At the center of this site is an asparagine, set in a loop just after two consecutive arginines, with both its backbone and its side chain available for hydrogen bonds. The target was an ASCH domain-containing protein from Bacillales, and the binder was a helical minibinder of 94 residues.

Target sequence: MDNQKTLNELSPKTGPIERLVVRPQDIENVINGTRTVVRRNGRYADVGEIFTLSNKKFVINRVYSMTLGSLTDEDVLQDGFSTVEDYKKAVLSSHHGMTWNPETVVWVHEFSPITQ

Starting binder: MITVREFIEEYGDEDDWQAWMYLENLAKNPDIIKKFSREDLRLLLRIARRLKRRQRAKVAILRAAGVRKFTRADRRMLAALDELERELKRLLRQ

Computed backbone of the complex, before any changes:
Amino acid sequence: MDNQKTLNELSPKTGPIERLVVRPQDIENVINGTRTVVRRNGRYADVGEIFTLSNKKFVINRVYSMTLGSLTDEDVLQDGFSTVEDYKKAVLSSHHGMTWNPETVVWVHEFSPITQ
Amino acid sequence: MITVREFIEEYGDEDDWQAWMYLENLAKNPDIIKKFSREDLRLLLRIARRLKRRQRAKVAILRAAGVRKFTRADRRMLAALDELERELKRLLRQ
């Protein structure tokens, strides 16, 4: 309900694009192409913004919010997983004592490399 | 497997949804944190306070931009961090 958004122009950024992809494993997976999305607790970029990882450039294609309960297998394919269940298992196994809350809201940032 | 301390150090100052989900879970399940060392309780309290300040700043940015309602998720997150902070203070006073 609250997570279904088309308000990109009404919802300001609450984080900077340079902090969108910061974890070493995420950087590696974005560079090698197995990951084309990052989810944050707020909006970090506008569509069309460019970020750089190890001299490789990427453009933001889509930004939107959603709940974890709305994830589909197609969504998690962008993170390198075949199914939502596999993604959920991976997240929960990395975070001991954690339960999956489907009402958690995340901001999705989809991007692609810029070929030059 | 990531330990509690490794989780806190890795995610403690980031606006990462997995860190928020973990903290919300601890707030809902205080029996988990009763088993933490006093050092881990202090570290967790420091992190909870920092993340609460960041969440308040996020809400302030949204309000200043004319977003007149907090989302239910944003309000739930602040409430969870308040609850977690209260429980941590209680445990540290023992």

All structures were computer models, and every effect on binding was predicted by scoring their interfaces, not measured. Below, target residues are labeled as such, and all others belong to the binder.

At the start, the loop between the binder's first two helices lay against target R40 and N41. Helix 1 met target R23, helix 2 covered a largely hydrophobic patch, and helix 4 rested on target P12. Each mutant was built on the running best, initially this design, and compared with it.

## Mutant 1: W17H/N25T

W17H/N25T had a strongly negative predicted effect. In helix 2, W17 had packed against target R39, L68, Y87, V91 and V106, while N25 hydrogen-bonded to target G97 and T99. The mutant could not be placed reliably. Histidine may be too polar for that patch, but either mutation could have been responsible.

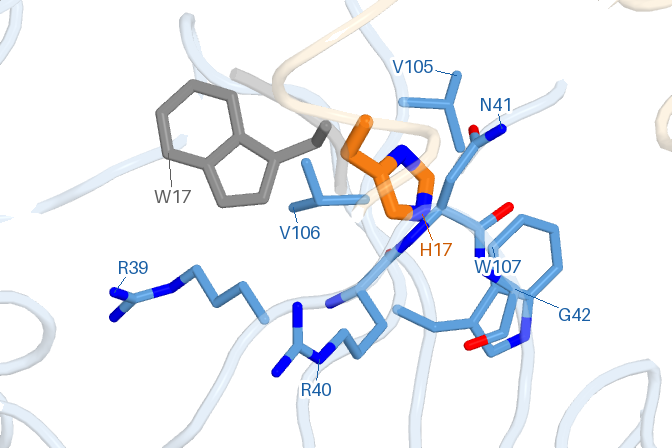
W17H overlaid on the earlier pose near target R39, N41 and V106, with the old side chain gray, the new one orange and target residues blue. Each close-up shows one of several predicted models, with close polar atoms joined by dashes; a bond that most other predictions lack is treated as absent in the text.

## Mutant 2: D16S

For D16S, the predicted effect was large and positive. The loop aspartate had only grazed target R23 and R40. Now the backbones of S16 and W17 both hydrogen-bonded to target N41, and D13 gained a salt bridge to target R19. A small, neutral residue probably let the loop settle, outweighing some lost packing by Y11, W17 and Q18. This became the running best.

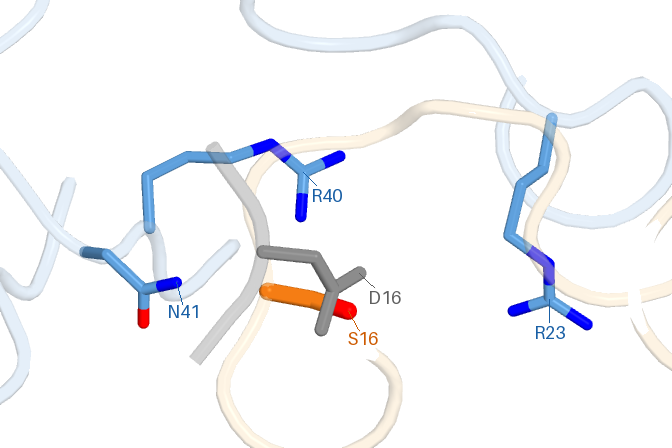
D16S with target R23, R40 and N41.

## Mutant 3: M21L/A73Y

The predicted effect of M21L/A73Y was strongly negative. L21 touched target M98 as the methionine had, and Y73 in helix 5 added packing against target E103, T104 and V105. These contacts do not explain the drop.

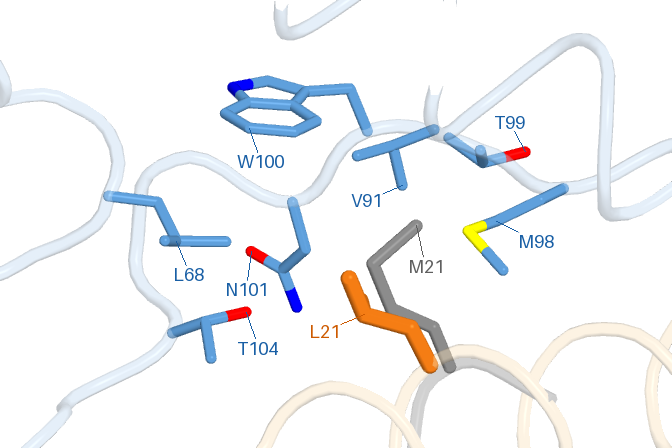
M21L near target V91, M98 and W100.

## Mutant 4: E14D

Shortening a loop side chain with E14D gave a negative predicted effect. E14 had formed a salt bridge with target R40 and lain along target R23 and R40. Aspartate kept the bridge and avoided the like charge of target D26, but lost the packing, suggesting that length mattered as well as charge.

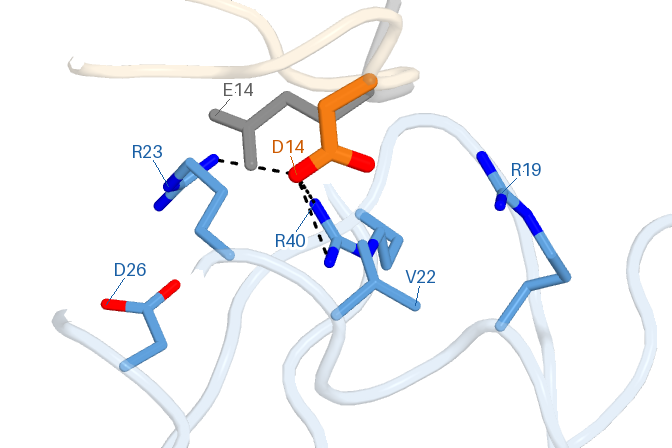
E14D among target R23, D26 and R40.

## Mutant 5: E14Y/D15S

With E14Y/D15S, the prediction was sharply negative, and no dependable pose emerged. Besides the E14 salt bridge, the running best had hydrogen bonds from D15 to target N41 and Y44. Removing both carboxylates plausibly unmoored the loop from this basic surface.

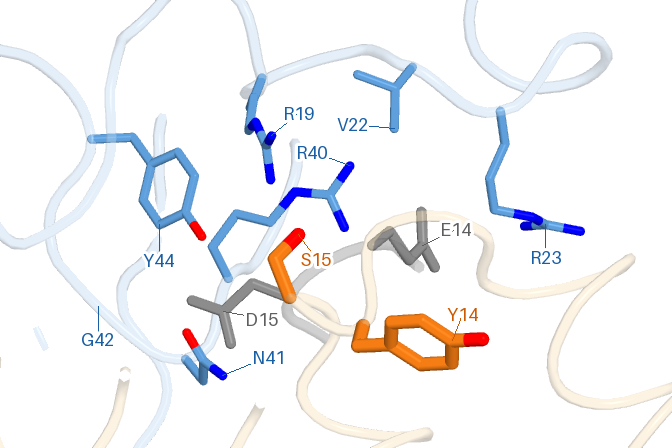
E14Y/D15S beside target R40, N41 and Y44.

## Mutant 6: Y22S/K69A

Y22S/K69A produced a large negative predicted effect. Y22 in helix 2 had rested against target H95, whereas serine hydrogen-bonded to the backbone of target H96 and touched target M98. Position 69 had no stable contact either way. Losing the aromatic ring may have contributed, though E14 also came away from target R23.

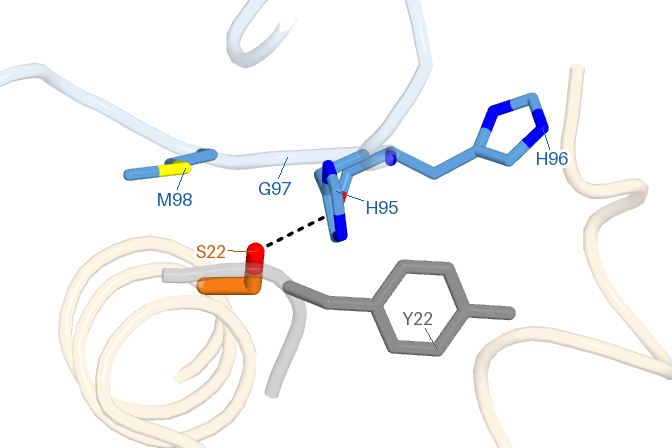
Y22S near target H95, H96 and M98.

## Mutant 7: I61V/K69I

The predicted effect was strongly negative for I61V/K69I. I61 in helix 4 had covered target P12 and T14, but the smaller valine reached only the proline. I69 found target L7, while D15 lost its packing on target Y44. The new hydrophobic contact apparently did not offset the other changes.

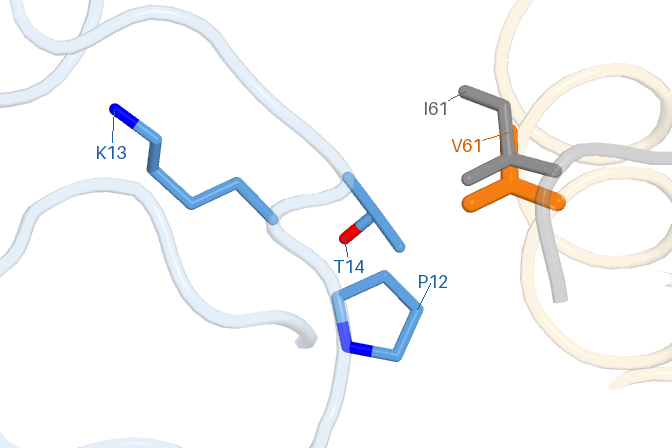
I61V facing target P12 and T14.

## Mutant 8: D15A/I61T

D15A/I61T was strongly negative in the prediction and left the binding pose uncertain. Alanine cannot make side-chain hydrogen bonds to target N41 or Y44, and threonine put a polar group where I61 had met target P12 and T14. Either change could account for the result.

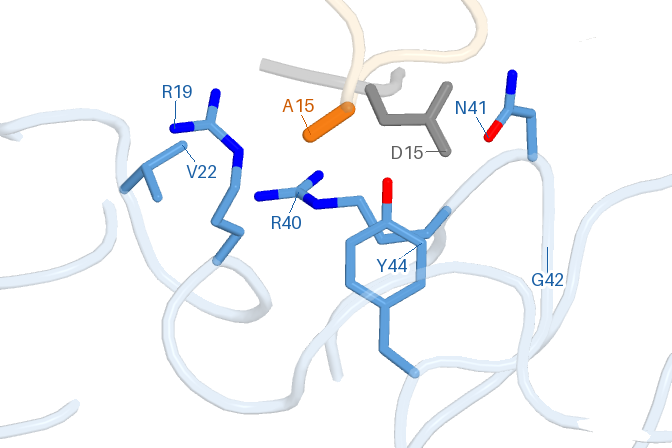
D15A next to target N41 and Y44.

## Mutant 9: M1F/L62F

Two phenylalanines, M1F/L62F, had a markedly negative predicted effect. M1 had made a backbone hydrogen bond with target S94 and packed on target H95, while F1 merely brushed target H96. F62 kept the leucine's contacts with target P12 and T14 and added target S11. However, D15 lost its backbone pairing with target N41, so the added bulk may have disturbed the loop's seating.

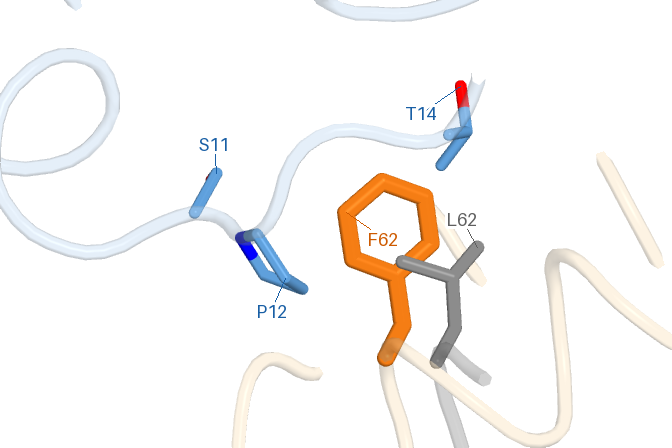
L62F against target S11, P12 and T14.

## Mutant 10: D13G/E14D

For D13G/E14D, the predicted effect was negative. Glycine gave up the salt bridge to target R19, but D14 bridged both target R19 and R40 and touched target V22. Even so, it lacked the glutamate's packing along target R23 and R40, and D15 lost its backbone pairing with target N41. Preserving the charge pairs was apparently not enough.

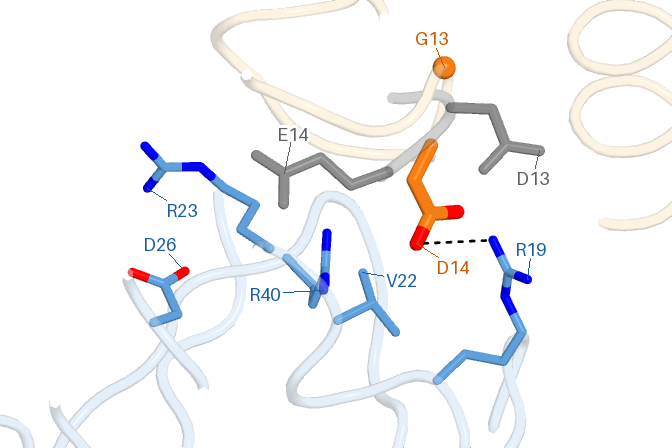
D13G/E14D with target R19, V22 and R40.

## Mutant 11: W20L/Y22S

W20L/Y22S gave a negative predicted effect. L20 still lay against target N41, but S22 hardly reached target H95, where the tyrosine had packed. The binder shifted, and although Q55 and K58 gained hydrogen bonds to target N41, S16 lost its own and D13 left target R19. Smaller side chains in helix 2 may have supported the loop less well.

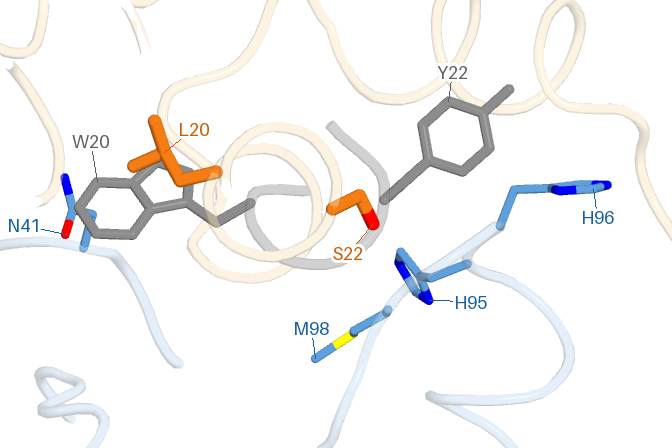
W20L/Y22S near target N41, H95 and M98.

## Mutant 12: W17P/V67K

The predicted effect of W17P/V67K was positive. Tryptophan had spanned target L68, Y87, V91, W100 and V106. Proline touched target R39, L68 and V106 and, having no backbone NH, gave up the hydrogen bond to target N41. In the loop after helix 4, V67 had skimmed target S11 and P12, whereas K67 hydrogen-bonded to the backbone of target E9.

The pose shifted, bringing E10 and Y11 into polar contact with target R23. Proline suits the first turn of a helix and may have steadied helix 2, but neither mutation was tried alone. Both joined D16S in the running best.

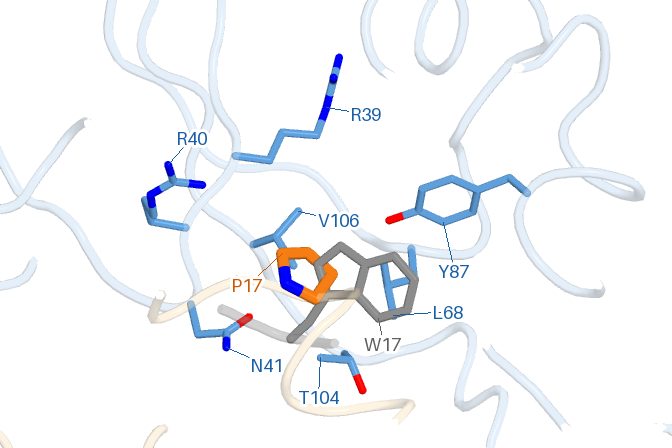
W17P among target R39, L68, Y87 and V106.

## Mutant 13: N25S

N25S had a negative predicted effect. In the new pose, N25 in helix 2 had hydrogen-bonded to target S93. Serine instead bonded to target H95 and touched target M98. Y11 lost its hold on target R23, and D13 its backbone bond to target R19, so the change of partner may have tugged on the wider interface.

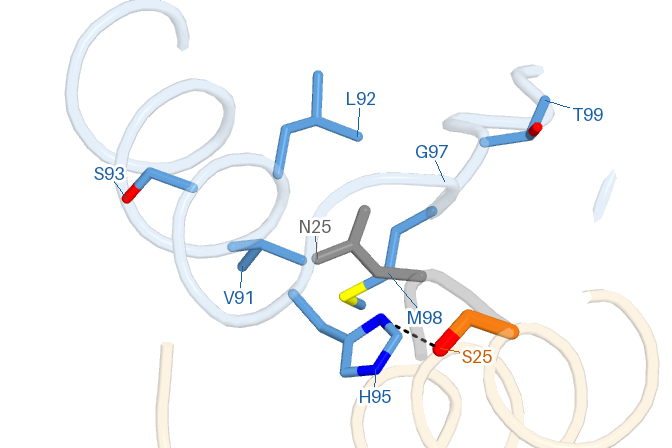
N25S near target S93, H95 and M98.

## Mutant 14: E14D

On this background, the predicted effect of E14D was large and negative. The salt bridge to target R40 survived, but packing against target V22, R23 and R40 did not. Y11, D13 and D15 also lost hydrogen bonds, to target R23, R19 and N41 respectively. The longer glutamate seemed to keep this whole stretch in register.

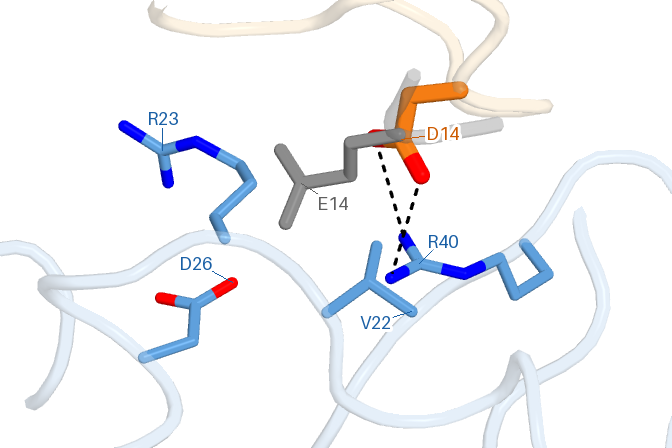
E14D with target V22, R23, D26 and R40.

## Mutant 15: E24V/A73Y

E24V/A73Y came out strongly negative in the prediction, with no trustworthy pose. E24 in helix 2 had made only glancing contact with target T99, and A73 had no consistent partner, so the old contacts offer no explanation. Y73 had also appeared in mutant 3, but never alone.

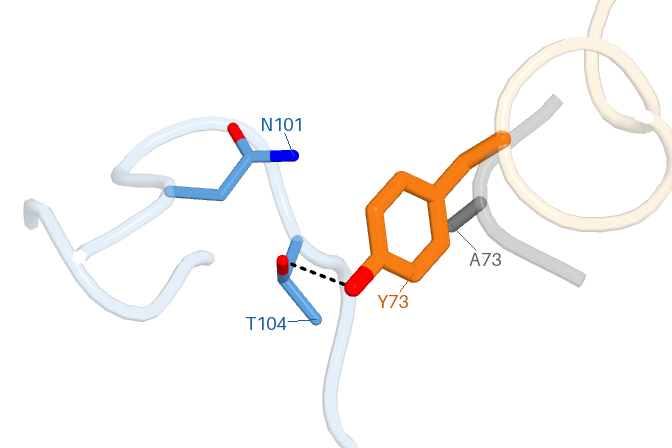
A73Y near target N101 and T104.

## Mutant 16: E14D/A19L

Combining E14D/A19L yielded a negative predicted effect. Position 19 in helix 2 made no lasting contact as alanine or leucine. D14 again bridged to target R40 without the glutamate's packing, this time staying near the like charge of target D26. E10 and Y11 lost their side-chain bonds to target R23.

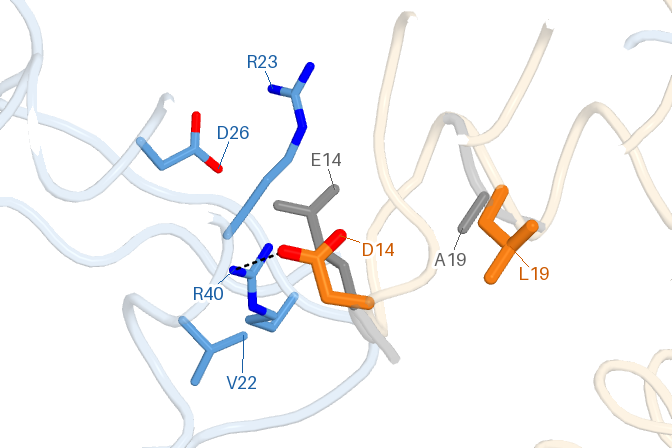
E14D/A19L with target V22, R23, D26 and R40.

## Mutant 17: Y11K

For Y11K, the predicted effect was strongly negative. The helix 1 tyrosine had both packed against target R23 and hydrogen-bonded to it. Lysine put a positive charge beside that arginine, probably repelling it. D13, E14 and P17 also lost contacts with target R19, V22 and R39 respectively.

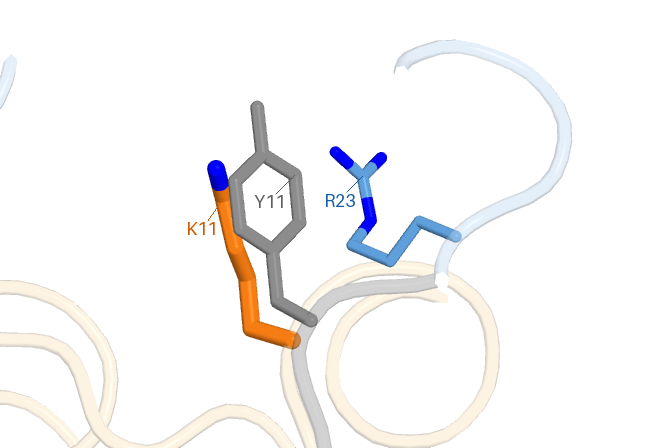
Y11K beside target R23.

## What the target wants

The best design overall was mutant 12, carrying D16S/W17P/V67K. It was predicted to be much better than the start, with a confidently modeled interface.

Final binder: MITVREFIEEYGDEDSPQAWMYLENLAKNPDIIKKFSREDLRLLLRIARRLKRRQRAKVAILRAAGKRKFTRADRRMLAALDELERELKRLLRQ

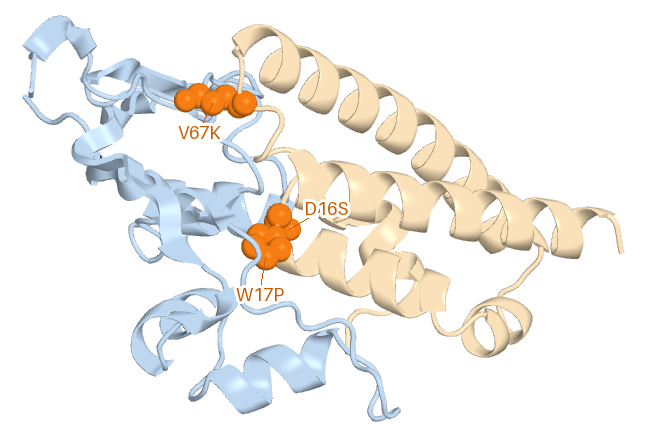
The final complex, with the target pale blue, the binder pale orange and side chains that differ from the start as orange spheres.

The predictions favored an acidic loop fitted closely to the target's arginines and N41. Position 14 preferred glutamate, which both paired with target R40 and packed along it. D13 paired with target R19, D15 bonded to target N41 and Y44, and position 16 did much better with serine than aspartate. Target R23 was well served by an acid at 10 and a tyrosine at 11.

Around this polar core, the favored design placed P17 and M21 on the hydrophobic patch of target L68, Y87, V91, W100 and V106, with Q18 and N25 supplying hydrogen bonds. Aliphatic I61 and L62 covered target P12, and K67 reached the backbone of target E9, although its benefit could not be separated from that of P17.

The clearest things to avoid, according to the predictions, were aspartate at 14, lysine at 11 and serine at 25. Replacing D15, shrinking Y22 or I61, and putting aromatics at 62 or 73 also fared poorly, but only in double mutants. Extra peripheral contacts were no guarantee of a gain, and several mutants that added them loosened the central loop.